A glutamine near the start of a helix, just past a short loop, is the most distinctive residue of this site on the DUF342 domain-containing protein from Streptosporangiales. Its amide can both donate and accept hydrogen bonds, and the binder, a nanobody of 121 residues, gathers several side chains around it. Every structure and effect described here is a prediction, with no binding measurements behind it.

Target sequence: MSIEDEIRQVEEDLARLRAENKDMRDQIRTMGATDQIEISAMISQSDEQLELIAELERRRDRLMEKQKEEGAH

Starting binder: QVQLVESGGGLVQPGGSLRLSCAASGIIGRIPLMGWYRQAPGKQRELVARSIRGIGTNYADSVKGRFTISRDNDKSTVYLQMNSLKPEDTAVYYCNIVTKNPGTGEDEESWGQGTQVTVSS

Co-folded model of the target and the binder:
């Protein structure tokens, strides 16, 4: 898999995860007054997903640096 | 054990302001969910304001533009700034938080004992 292909795969995964996270956050905003425990559980799920997104962002940035270095030669 | 102490209630004239405080102790880690509820005599307890970490806030329609929930990141304290108070805001106000139980990992809801707010001329 080329560096370009790896970057494309990571960007596709980021787009999907960001959309899922947004959907989860939008659901939380509409939840009722008595849903406190369920909201807290969903916040935990969102936090875990944000950590995964941050890891993928770091991987994408590293791959983009590697692509630049190879292109400079 | 999580313990919540509310303060800042009292008697105030219509149009006045109060600031409620809820100091939390016995908490480990970040607090995902904090809020204020109120209960007037003969009524059910209702959500007034809720702060949801990473998401934003919910306000009851009856208090939007007049009340503001906030937190002090350094003190484990949540506030409710109440402006333009009306007689219909008269109630006992309760602090509510949800945290993780350190022994079980399960979410736990905790309530304060309440502070009285009375808006009357």

Numbering runs sequentially along each chain and follows no antibody scheme. The glutamine is the target's Q36, which forms hydrogen bonds with the binder's Y37, R50 and N96. The binder's CDR2 loop reaches the target's R25, I28 and R29, the loop at M31 and G32, and I43 and D47. CDR1 lies against the target's Q36, I39 and I43, while CDR3 covers Q36, I37, S40 and S44. Each mutant is built on and compared with the current lead, the best design so far.

## Mutant 1: I52L

Does I52L weaken or strengthen the binder's grip on the target? Neither: the predicted grip is essentially unchanged, and the edit is set aside.

In CDR2, isoleucine rests against the target's I28 and I43, and leucine does the same. The two have the same size and hydrophobic character, which probably makes them interchangeable here. Elsewhere, the binder's I55 gains a backbone hydrogen bond to the target's R29, while the binder's G54 and K100 lose their hydrogen bonds to R25 and S44.

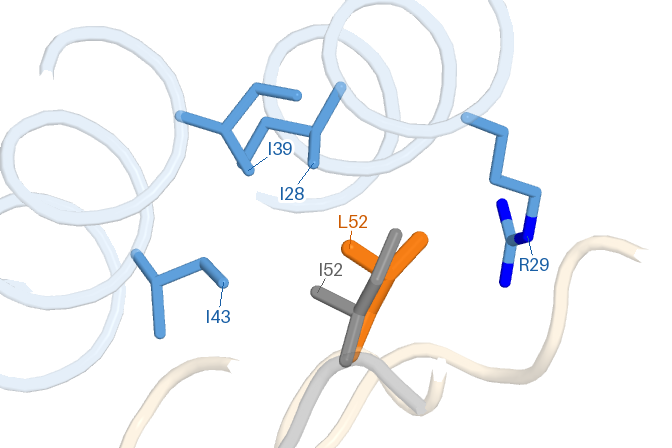
The I52L edit beside the target's I28, R29, I39 and I43, with the old side chain in gray, the new one in orange and target residues in blue. Dashes in these pictures mark polar contacts in a single prediction; only those that persist from model to model count as bonds in the text.

## Mutant 2: R50K and G54D

Should R50K and G54D go into the affinity-maturation round? No; together they are predicted to undermine binding.

In the current lead, the binder's R50 hydrogen-bonds to the target's Q36 and to the backbone of M31 and G32, while the binder's G54 uses its backbone to bond with R25. The mutant cannot be placed reliably, so its contacts are unknown. Lysine keeps the charge but lacks arginine's broad, flat array of donors, which may matter against this loop. The pair cannot show which edit is responsible.

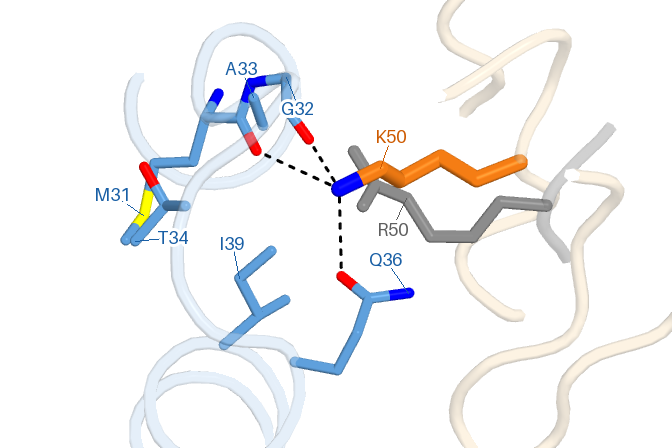
The R50K edit with the target's M31, G32, A33, T34, Q36 and I39.

## Mutant 3: R53F and I55V

What is the expected effect of R53F with I55V? They are expected to diminish binding, and both are dropped.

Both positions are in CDR2. The binder's R53 forms a salt bridge with the target's D47, and the binder's I55 nestles among the target's R25, I28 and R29. No dependable binding mode emerges for the mutant. Phenylalanine cannot pair with a carboxylate, and valine has less reach than isoleucine, so either could contribute.

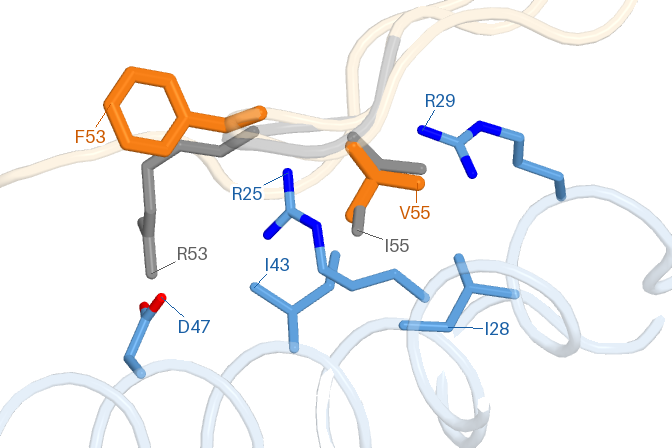
The R53F and I55V edits with the target's R25, I28, R29, I43 and D47.

## Mutant 4: N96Y

Does N96Y tighten or loosen the hold on the target? It is predicted to loosen it, so N96 stays.

This CDR3 asparagine is one of the hydrogen-bond partners of the target's Q36. With tyrosine, the arrangement of the complex becomes uncertain. A plausible reading is that the small amide fits the crowded space around Q36, whereas a large ring would hold its hydroxyl too far out and jostle its neighbours.

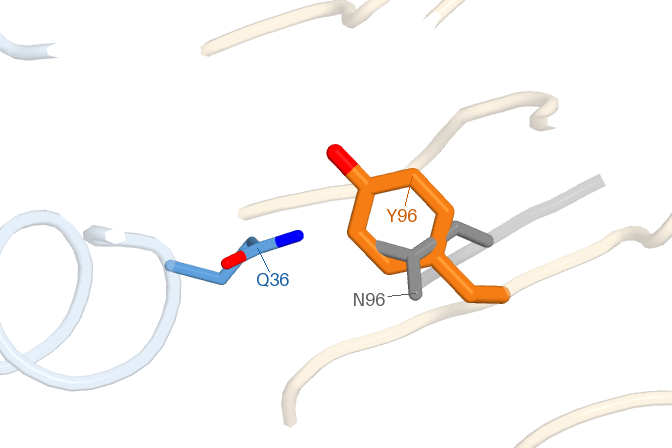
The N96Y edit beside the target's Q36.

## Mutant 5: G54E

Does G54E belong in the maturation round? No; it seems to reduce the modelled affinity.

The binder's G54 makes a backbone hydrogen bond to the target's R25. Glutamate might look like a natural partner for that arginine, but the mutant yields no trustworthy complex in which to see such a pairing. The contacts leave this loss unexplained.

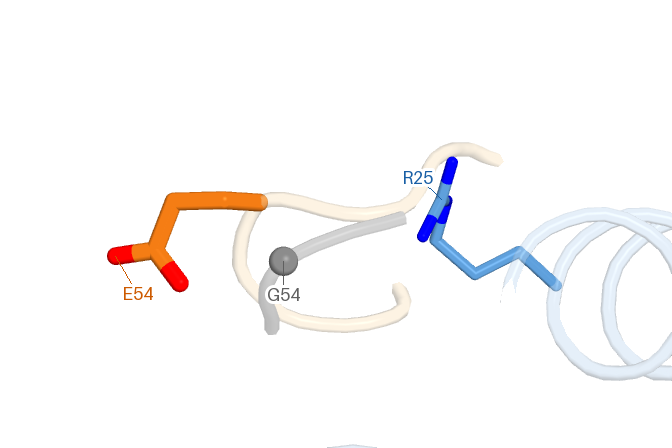
The G54E edit beside the target's R25.

## Mutant 6: I52D and D107F

How are I52D and D107F expected to affect binding? They are expected to reduce it, and the current lead stands.

The binder's I52 touches the target's I28 and I43. In CDR3, D107 lies against the target's I37 and S40 and hydrogen-bonds to that serine. Where the mutant sits is unclear. Aspartate at 52 would put a charge against hydrophobic side chains, and phenylalanine at 107 has no polar group for the serine. Both are reasonable suspects, and neither is tested alone.

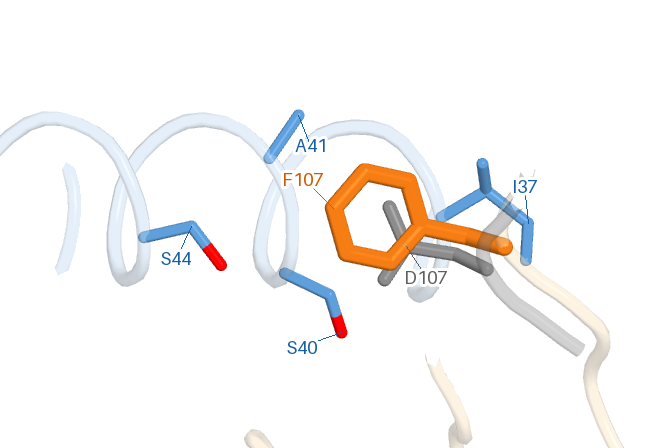
The D107F edit with the target's I37, S40, A41 and S44.

## Mutant 7: L33I and D107H

Do L33I and D107H weaken or strengthen the grip? They strengthen the predicted grip, and this mutant becomes the current lead.

In CDR1, I33 keeps leucine's contacts with the target's Q36 and I39 and also reaches S40. In CDR3, H107 retains aspartate's contacts with the target's I37 and S40, including the hydrogen bond, and extends to A41. Histidine offers a flat ring along with polar nitrogens, which may suit a patch mixing hydrophobic residues with a serine.

The binder's I52 also picks up the target's I39, while the binder's K100 loses its bond to S44 and Y37 lies less closely against Q36. Fuller coverage of the helix probably outweighs these losses, though the credit belongs to the pair.

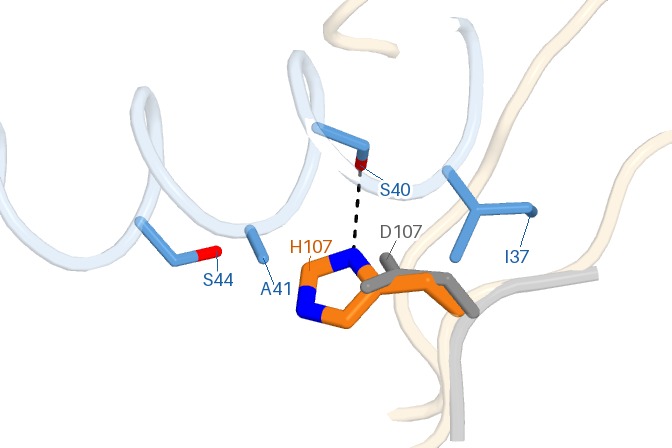
The D107H edit with the target's I37, S40, A41 and S44.

## Mutant 8: T99K and H107R

Should T99K and H107R be taken into maturation? No; they are predicted to undermine binding severely.

The binder's T99, in CDR3, has no lasting contact with the target, whereas H107 covers the target's I37, S40 and A41. The mutant has no reliable placement. A long, charged arginine may fit poorly where the compact ring sits, but lysine at 99 could also disturb the loop.

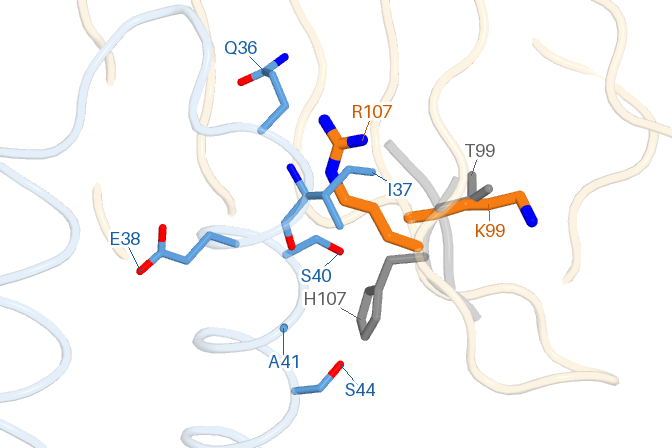
The T99K and H107R edits, laid onto the earlier design's pose, with the target's Q36, I37, E38, S40, A41 and S44.

## Mutant 9: R50T and V98S

What should we expect from R50T with V98S? Binding is expected to diminish, so neither is kept.

Threonine is probably too short to replace the binder's R50 in bridging the target's loop and Q36. The binder's V98, in CDR3, presses against the target's Q36 and S40, and serine would offer less nonpolar surface there. These remain inferences, because the edits come together and the mutant's position on the target is unresolved.

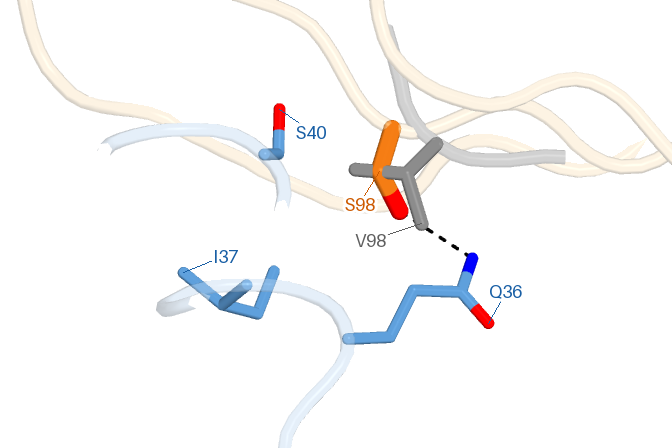
The V98S edit with the target's Q36, I37 and S40.

## Mutant 10: H107R and E108I

Is the grip firmer or weaker with H107R and E108I? It is predicted to be much weaker, and the current lead is retained.

The binder's E108 only grazes the target's I37, so the more obvious loss is the fit of H107 against I37, S40 and A41. Again, no credible complex emerges. Arginine at 107 has now appeared in two large setbacks with different partners, which casts suspicion on it without isolating its effect.

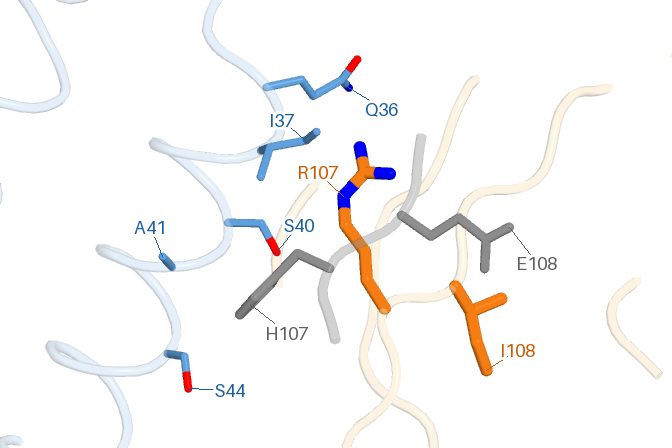
The H107R and E108I edits with the target's Q36, I37, S40, A41 and S44.

## Mutant 11: R50M

Is R50M one to carry into maturation? No; it seems to do major damage to predicted binding.

Methionine is long and flexible like arginine, but its side chain cannot donate hydrogen bonds to the target's M31, G32 or Q36. The mutant finds no convincing position on the target. This single edit shows that the binder's R50 matters. Together with the mutants containing lysine and threonine, it suggests that the site needs both the reach and the guanidinium group of arginine.

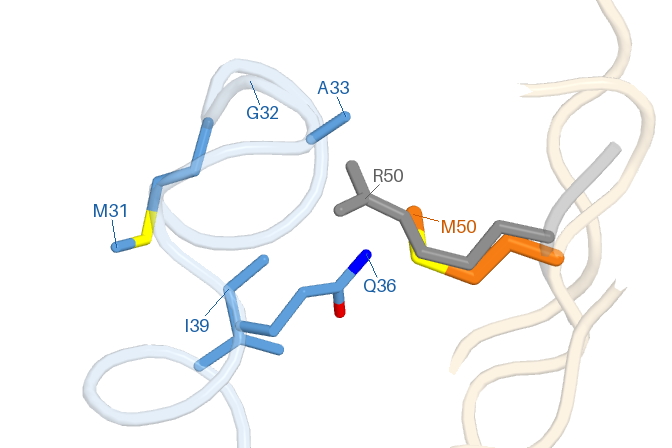
The R50M edit with the target's M31, G32, A33, Q36 and I39.

## Mutant 12: I52Y

What is the expected effect of I52Y on binding? It is expected to have essentially none, and I52 stays.

Tyrosine meets the same target residues as isoleucine: I28, I39 and I43. Around it, the binder's I33 gains contact with I43, and its R50 and E109 engage Q36 more fully. However, the binder's Y37 and L47 lose their hold on the target's A33, and R50 loses its bond to M31. The patch seems to accept a larger ring, with gains on the helix offset by losses at the loop.

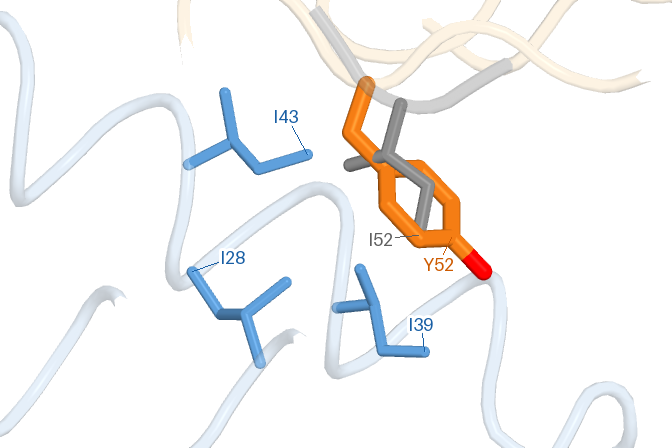
The I52Y edit with the target's I28, I39 and I43.

## Mutant 13: P32N and I52L

Do P32N and I52L loosen or tighten the hold? They are predicted to tighten it, and both pass into the current lead.

In CDR1, proline simply leans on the target's I43. Asparagine keeps that contact, settles against S40, and hydrogen-bonds to the backbone and side chain of S40 as well as to S44. Its amide seems well matched to these serines on neighbouring helical turns.

The binder's L52 keeps the target's I43 but gives up I28 and I39. Meanwhile, the binder's R30 gains a salt bridge with D47, and its I55 gains a backbone hydrogen bond to R29. Since I52L alone was neutral, P32N is the likelier source of the gain, although that earlier test used a different background.

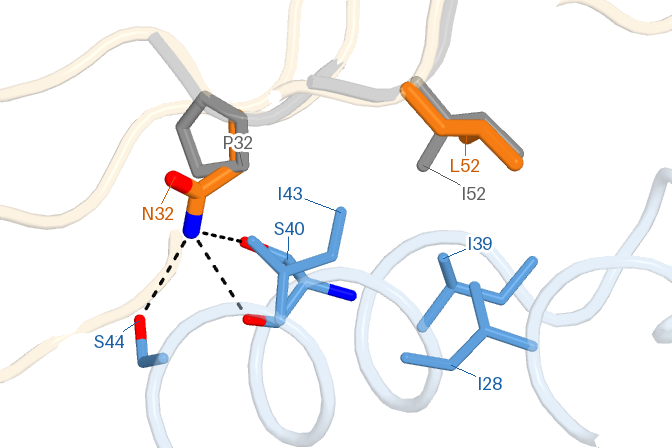
The P32N and I52L edits with the target's I28, I39, S40, I43 and S44.

## Mutant 14: R53K and E108L

Should R53K and E108L join the maturation round? They are optional; predicted binding seems unaffected, and they are not carried forward.

Lysine at the binder's position 53 preserves the salt bridge with the target's D47, suggesting that either positive side chain can serve. At 108, glutamate merely brushes the target's I37 and leucine makes no persistent contact, so little is at stake there.

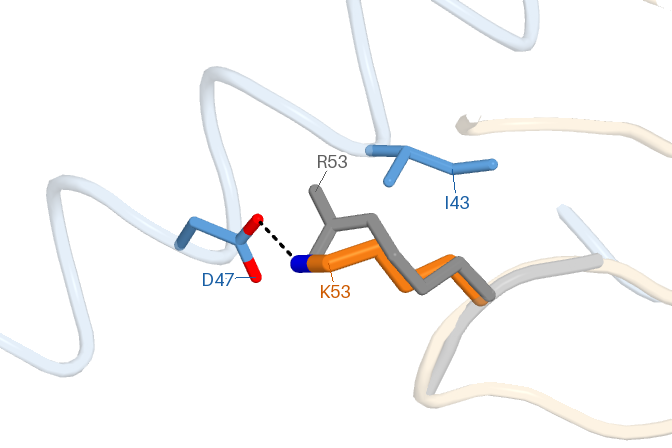
The R53K edit with the target's I43 and D47.

## Mutant 15: G54D

What is G54D on its own expected to do? It is expected to enhance binding, and it enters the current lead.

By this stage the binder's G54 has only a faint contact with the target's R25, and aspartate forms no stable contact at all. Next door, the binder's I55 gains the target's I43 and stops pressing against R29. A small adjustment of CDR2 may be involved, but the contacts do not clearly explain the gain.

Glutamate here was unfavorable in the starting design, so negative charge alone is no rule; side-chain length or the changed background may matter. The result also points tentatively to R50K as the problem in mutant 2.

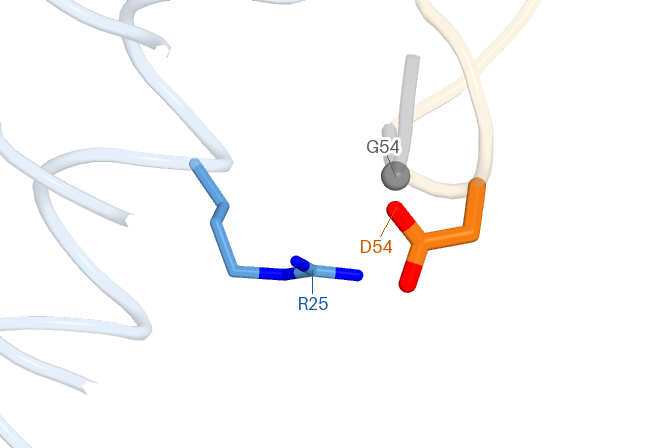
The G54D edit beside the target's R25.

## Mutant 16: N58D

Does N58D strengthen or weaken the grip? It weakens the predicted grip, so N58 is retained.

In CDR2, the binder's N58 hydrogen-bonds to the backbone of the target's R29, whereas aspartate makes only glancing contact. The likely reason is that asparagine can donate a hydrogen bond to a backbone carbonyl and a charged aspartate cannot. An acidic edit near an arginine need not help when the existing partner is that arginine's backbone.

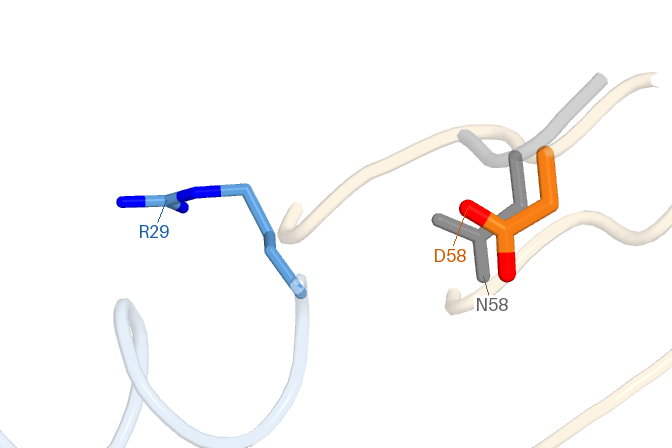
The N58D edit beside the target's R29.

## What this target wants

The best design overall is mutant 15, which carries P32N, L33I, I52L, G54D and D107H. It is predicted to bind far better than the starting design, although confidence in its modelled interface is only moderate.

Final binder: QVQLVESGGGLVQPGGSLRLSCAASGIIGRINIMGWYRQAPGKQRELVARSLRDIGTNYADSVKGRFTISRDNDKSTVYLQMNSLKPEDTAVYYCNIVTKNPGTGEHEESWGQGTQVTVSS

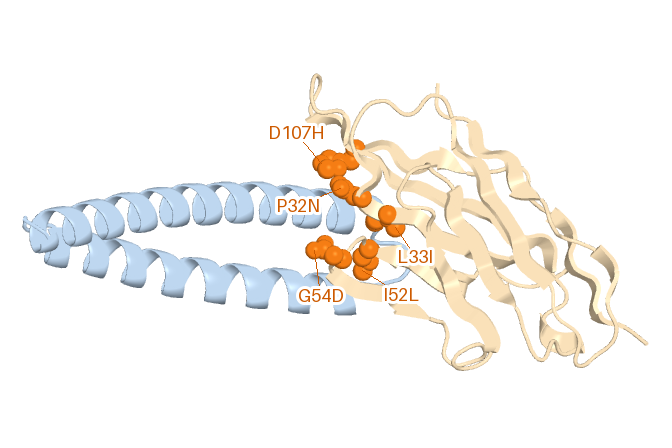
The whole final complex, with the target in pale blue, the binder in pale orange and the side chains that differ from the start as orange spheres.

The predictions favor keeping the polar network around the target's Q36 and the loop before it. On the binder, that means arginine at 50 and a small amide at 96, alongside the untested Y37. They also favor asparagine at 58 for the backbone of the target's R29.

Along the helix, the favored combination is asparagine at binder position 32 for the target's S40 and S44, isoleucine at 33 for Q36, I39 and S40, and histidine at 107 for I37, S40 and A41. Each arrived with a partner edit, so their individual contributions are uncertain. The binder's I55 and V98 supply further hydrophobic contact, and position 52 accepts isoleucine, leucine or tyrosine near the target's I43. Arginine or lysine at 53 pairs with the target's D47, and aspartate at 54 helps in the final background for unclear reasons.

The predictions argue most directly against methionine at 50, tyrosine at 96, aspartate at 58 and, in the starting background, glutamate at 54. Evidence from paired edits also discourages other replacements for R50, arginine or phenylalanine at 107, a charge at 52, loss of the positive charge at 53, and smaller side chains at 55 or 98.